Mutations in a nanobody designed against a Sel1 repeat protein

The starting design was a 126-residue nanobody (VHH), modelled against a Sel1 repeat family protein from Gammaproteobacteria through its three CDR loops. Numbering is sequential along each chain and follows no antibody scheme.

Target: MLERMSLLRNDPDDARRLFERARTGDVDAQYALGLSYAEGRGVAINEAKSYFWLSQACAQGDAEANILRNIVARDMSETDFQQARRLCDTPDYIRRIEF

Starting design: QVQLQESGGGLVQAGGSLRLSCAASGGTGIIVSMAWFRQAPGKAREFAAGISWISGGTDYEDSVKGRFTISRDNAKNTMYLQMNSLKPEDTAVYYCAATTRILGRSFSPESDFEYWGKGTQVTVSS

The predicted pose of the binder on its target:
């Protein structure tokens, strides 16, 4: 059984696997991937992608993702925040977003 | 307001070990990272080791890698620094620090951390 925190290694292959799971709606993978983008674990830091994936987990009722998303948003530039909001508001973007 | 209290410092012979603790209390903010900084006599305060309170990810200054291990106990709001194979060059005041900001890495001791302990002295004799 995989814990959401036990998979956070600084390894691009692990981050890629989280991405594939996250796209299928796995809430734990969505959280872990969002945190990976926030901290640069296996991927370059990308606050917009972090915000997007945490928002997917939030939509599934994940309270921890909501807390982390608010922390990420607080530190984002307005440009990056507006980009992240546009992606969240785009229907079916989860199927188009790239790793 | 977040308060940080260090303990575990002292005098130890070279080659010995110490375990530092830092207990966090009193804050209403969410701590997202904690770190140990150290200040040797006559030198600037410098990063030694850090840990994400969210992910558990760690980072170390090069001169302590392999000898120091940072860890946390989230239930106790406590960070630890296990210091093995101590050298006279490790003699310093060790400070616990915390921030509510997400940090991928931190090499800037003064600007990235909002809360600081009073420090604990570590002295390593020959």

In CDR1, Val32 rested on target Ile71. In CDR2, Ile54 and Ser55 lay against target Leu35, while Ser52 and Ser55 hydrogen-bonded to target Glu39. In CDR3, Thr100 made a backbone hydrogen bond to target Arg74, and Ile102 sat against target Ala38, Ile71 and Val72.

All structures and binding outcomes were computational estimates, and none was measured. Each variant carried one nanobody mutation and was compared with the template, the best design up to that point.

R101P replaced a CDR3 arginine that grazed target Arg74 and Asp75. Predicted affinity worsened. The variant could not be placed reliably, perhaps because proline restricted the loop and removed a positive charge near Asp75.

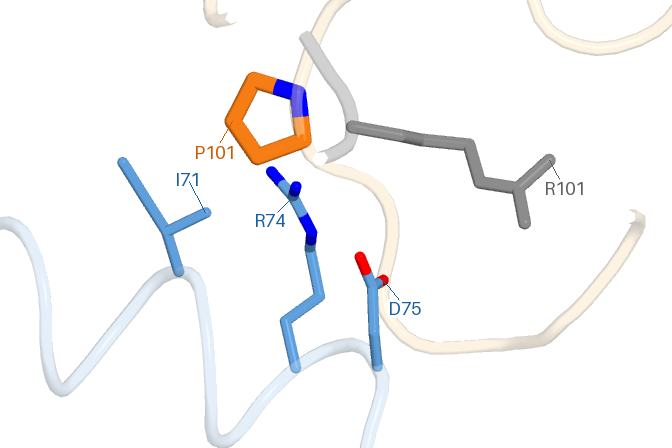
R101P laid onto the earlier pose near target Ile71, Arg74 and Asp75, with the old side chain gray, the new one orange and target residues blue. In every panel, a dashed line is a polar contact in that particular model; some don't hold up in repeat predictions, and the text doesn't count them.

V32S changed the CDR1 valine resting on target Ile71. Weaker binding was computed, and the binding position was uncertain. A small polar side chain was probably a poor partner for isoleucine.

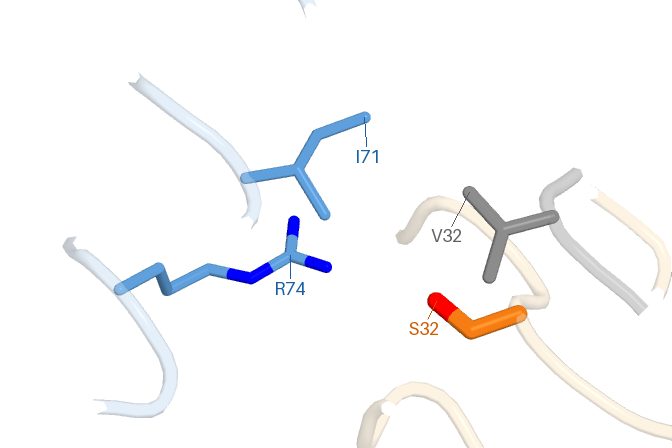
V32S with target Ile71 and Arg74.

G104N added a side chain to a CDR3 glycine at the edge of target Glu39 and Ile45. The modelled interface bound worse, with no dependable arrangement. The loop may have needed glycine's compactness or backbone freedom.

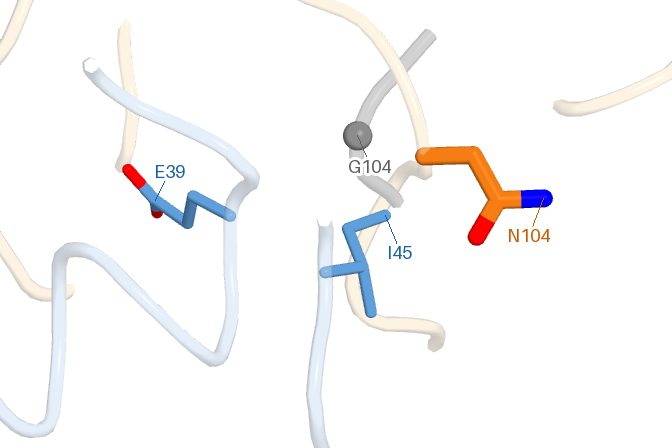
G104N with target Glu39 and Ile45.

V32F put an aromatic ring in place of the valine on target Ile71. Binding was predicted to get worse, and no clear placement emerged. Taken with the serine result, this suggested that size mattered here as well as hydrophobicity.

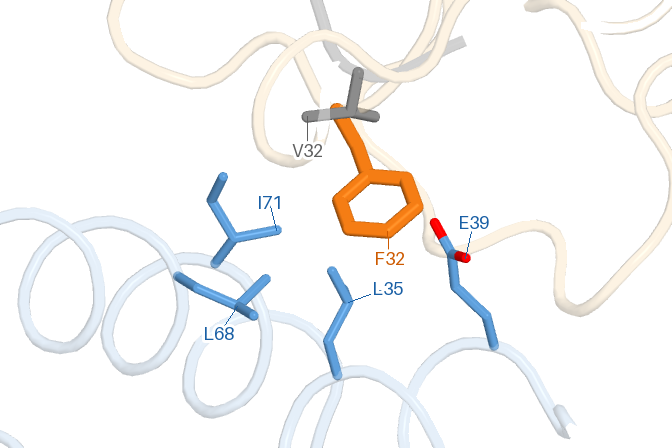
V32F with target Leu35, Glu39, Leu68 and Ile71.

S55R altered the CDR2 serine that touched target Leu35 and hydrogen-bonded to Glu39. Predicted affinity fell, and the complex could not be modelled with confidence. Arginine can pair with glutamate, but was probably too long for this site.

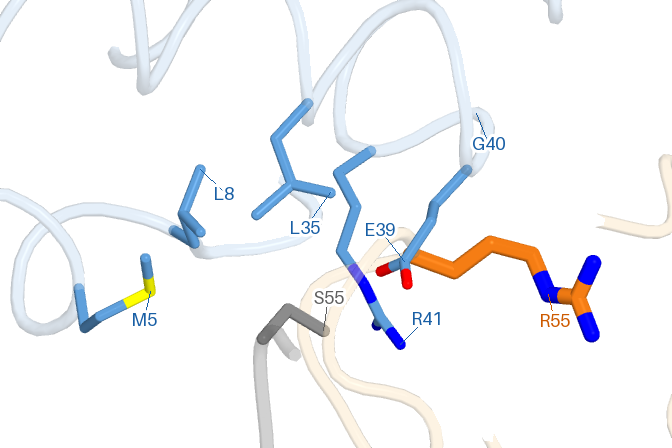
S55R laid onto the earlier pose near target Leu8, Leu35, Glu39 and Arg41.

W53F shrank a CDR2 tryptophan that had no persistent contact with the target. Much tighter binding was computed, and this variant became the template. Phe53 only brushed target Leu2, but neighbouring Ile54 now lay against that leucine. Ser55 gained a backbone-to-backbone hydrogen bond with target Leu8, and framework Arg72 bonded to the backbone of target Met5. The smaller ring may have let the target's N-terminal loop settle against the nanobody.

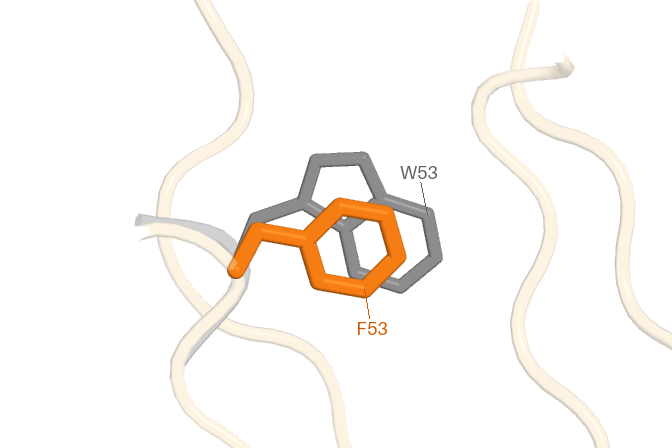
W53F, with no target residue close enough to be drawn.

G56V placed a branched side chain on a CDR2 glycine that lightly touched target Ser6 and Leu7. The predicted interface bound far worse. Val56 found no lasting partner, and Ile54 traded target Leu2 for Leu68. The bonds from Ser55 to target Leu8 and from Arg72 to target Met5 disappeared. Valine probably distorted the turn that received the N-terminal loop.

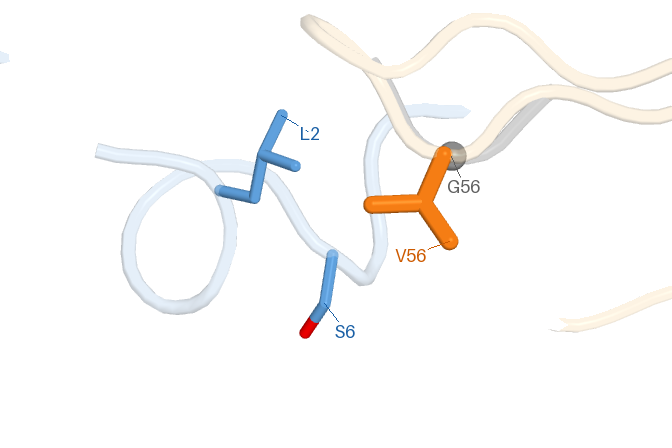
G56V with target Leu2 and Ser6.

G57S modified the next glycine, which skirted target Leu7 and Arg41. Modelled binding got much worse, and the nanobody's placement became unreliable. Even a small side chain seemed to be poorly accommodated.

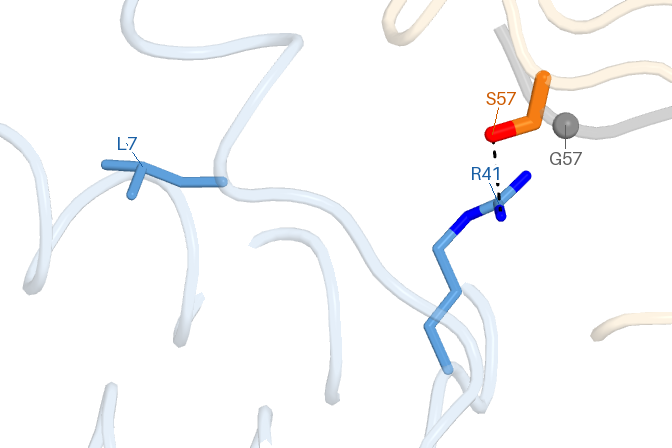
G57S with target Leu7 and Arg41.

F113Y added a hydroxyl to a CDR3 phenylalanine with no regular target partner. Predicted affinity dropped sharply. Tyr113 also stayed off the target, and Ile54 gained target Leu68. However, the Ser55 and Arg72 bonds to target Leu8 and Met5 were lost, as was the contact of framework Asn74 with target Glu3. The contacts did not explain how the hydroxyl caused these changes.

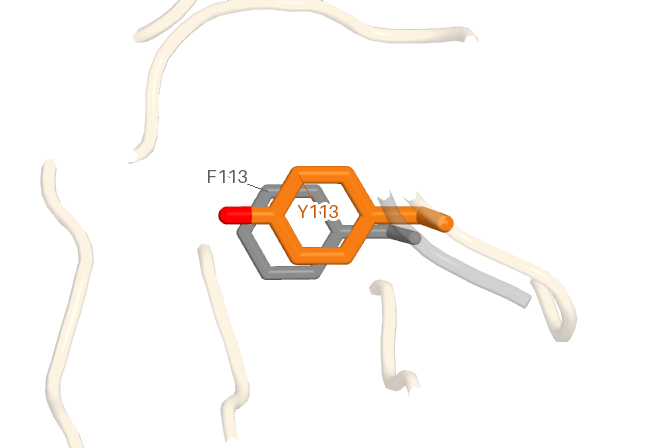
F113Y, with no target residue close enough to be drawn.

V32A trimmed the CDR1 valine, which in this template only grazed target Ile71. Far weaker binding was computed. Ala32 made no consistent contact, Ile102 lost target Val72, and the bonds to target Leu8 and Met5 again vanished, although Ile54 picked up target Leu68. Since serine, phenylalanine and alanine all fared worse, valine may have had the size needed to support the surrounding loops.

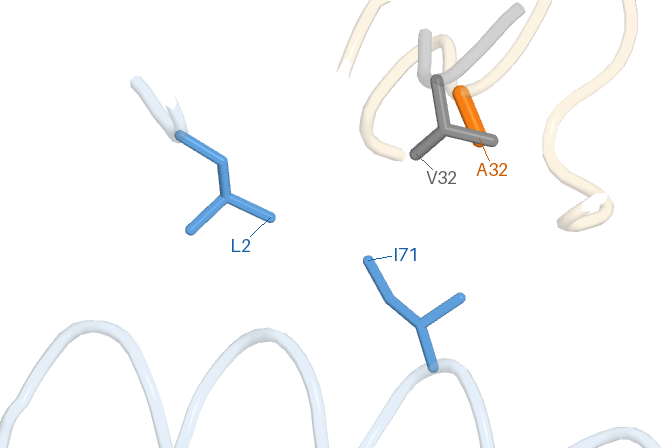
V32A with target Leu2 and Ile71.

T58A shortened a CDR2 threonine that did not consistently reach the target. The modelled interface bound better, and T58A joined W53F in the template. Ala58 did not engage the target either, but Arg105 in CDR3 came to lie against target Arg41. The benefit was presumably indirect, and the contacts left its origin unclear.

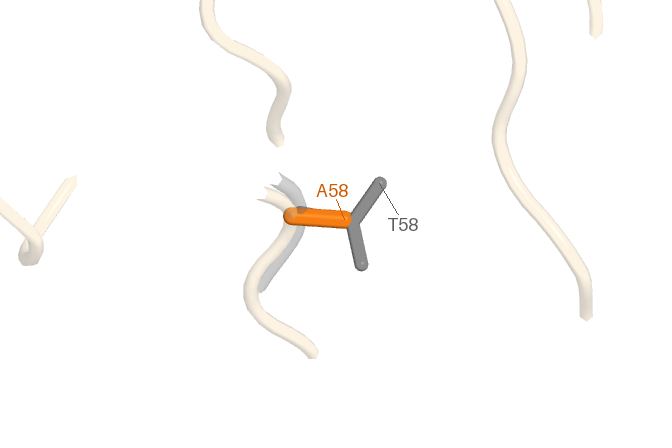
T58A, with no target residue close enough to be drawn.

I54L exchanged the CDR2 isoleucine lying against target Leu2 and Leu35 for its isomer. Binding was predicted to get better, and the mutation was carried into the template. Leu54 kept both partners and added target Leu68. Branching farther from the backbone apparently let it join the N-terminal loop and the helical surface in one hydrophobic cluster.

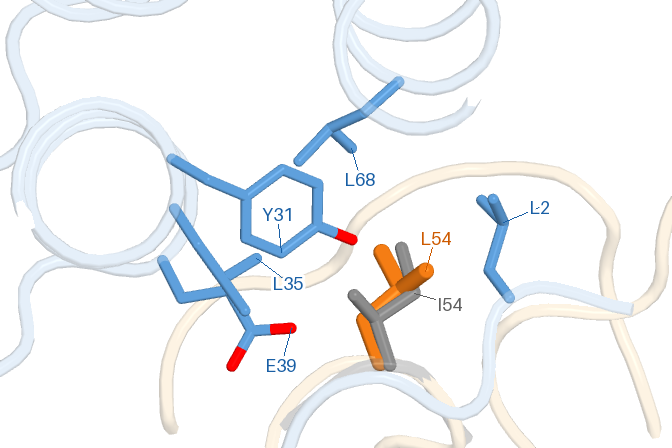
I54L with target Leu2, Tyr31, Leu35, Glu39 and Leu68.

R101Y replaced the CDR3 arginine, which by now formed a salt bridge with target Asp75. Predicted affinity worsened greatly. Tyr101 lay instead against target Met5 and Leu8, suggesting a different binding arrangement. Like proline, tyrosine offered no positive charge to the aspartate, a likely contributor to both losses.

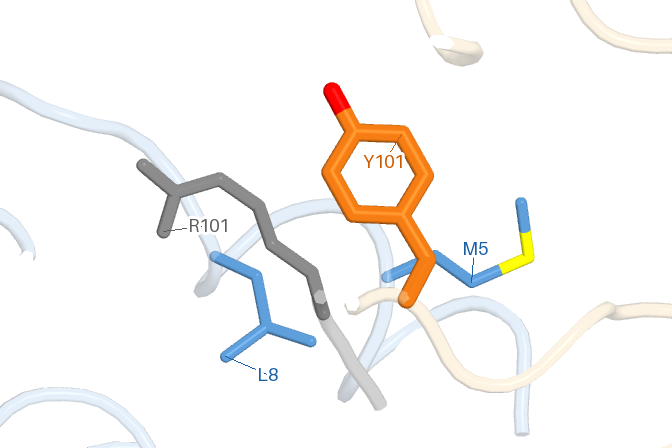
R101Y with target Met5 and Leu8, the old binder laid onto the new pose.

S55W enlarged a well-connected CDR2 serine, which touched target Leu8 and Leu35, shared a backbone hydrogen bond with Leu8, and hydrogen-bonded to Glu39 and Arg41. Much weaker binding was computed, with no trustworthy placement. The indole probably could neither fit the space nor reproduce serine's bonds.

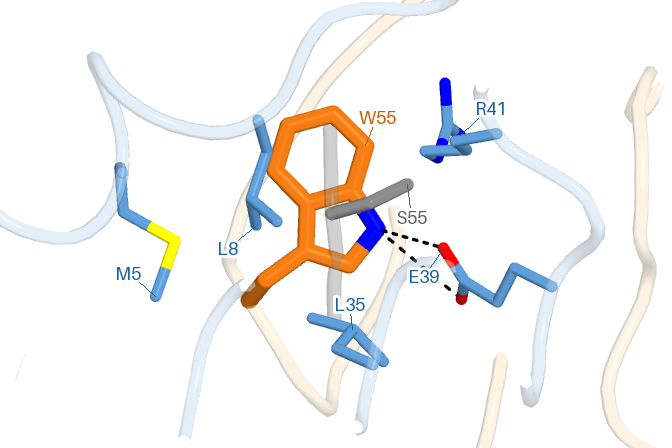
S55W with target Met5, Leu8, Leu35, Glu39 and Arg41.

G57Q put a long polar side chain on the glycine bordering target Leu7 and Arg41. The predicted interface bound much worse. Gln57 reached Arg41, but Ser55 lost its hydrogen bond to that residue, and Arg105 lost contact with both target Gly40 and Arg41. One new contact thus came at the expense of an existing network. Together with G57S, this implied that the position was best left without a side chain.

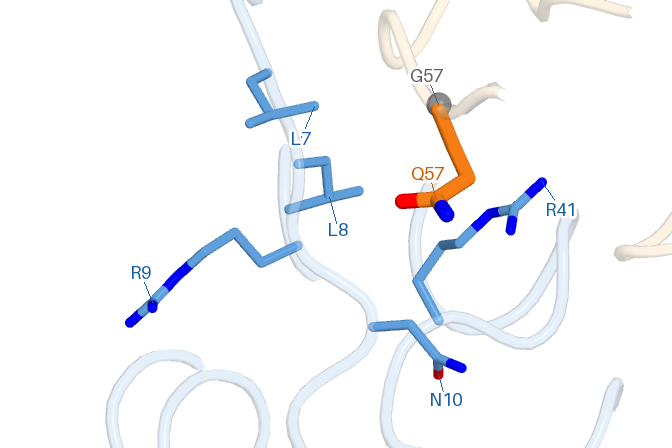
G57Q with target Leu7, Leu8, Arg9, Asn10 and Arg41.

S55M substituted a flexible, nonpolar side chain for the serine among target Leu8, Leu35, Glu39 and Arg41. Modelled binding got far worse, and the arrangement of the complex was uncertain. Arginine, tryptophan and methionine differ in chemistry, but all are larger than serine and lack its hydroxyl, which likely explained their shared outcome.

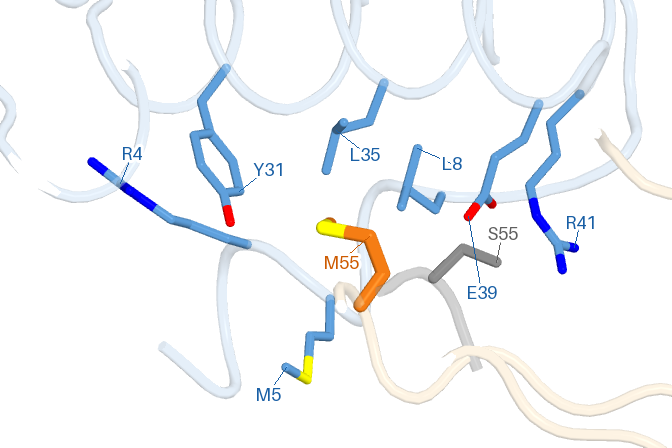
S55M with target Met5, Leu8, Leu35, Glu39 and Arg41.

The best design overall combined W53F, I54L and T58A, all in CDR2. It was predicted to bind far better than the starting design, and its interface was modelled with confidence.

Final design: QVQLQESGGGLVQAGGSLRLSCAASGGTGIIVSMAWFRQAPGKAREFAAGISFLSGGADYEDSVKGRFTISRDNAKNTMYLQMNSLKPEDTAVYYCAATTRILGRSFSPESDFEYWGKGTQVTVSS

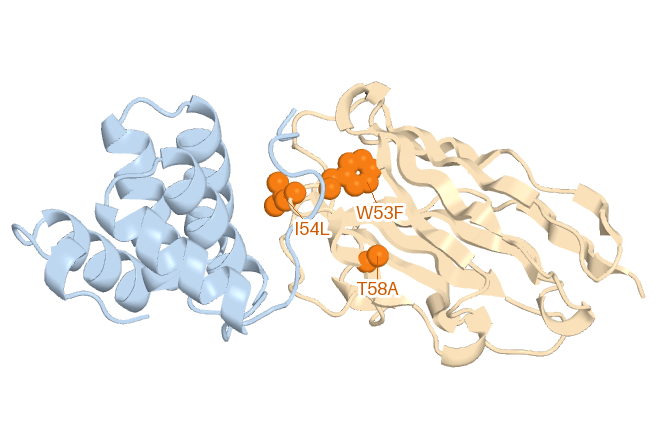
The final complex, with the target pale blue, the nanobody pale orange and the side chains that differ from the start as orange spheres.

The predictions favored a binder that engaged both the target's helices and its N-terminal loop. In CDR2, this meant leucine at 54 to bridge target Leu2, Leu35 and Leu68, and small hydroxyl side chains at 52 and 55 to bond with target Glu39. Ser55 also held target Leu8 and Arg41. Framework Arg72 and Asn74, which were never varied, bonded to the backbone of the N-terminal loop. In CDR3, positively charged Arg101 paired with target Asp75, and hydrophobic Ile102 covered target Ala38 and Ile71. Thr100 made a backbone bond to target Arg74, while Gly104 and Arg105 engaged the target loop around Arg41.

Away from the main contacts, the predictions preferred the smaller phenylalanine at nanobody position 53 and alanine at 58, and favored keeping Val32 and Phe113. They argued against bulk at 55, against losing the charge at 101, and against adding side chains at Gly56, Gly57 or Gly104.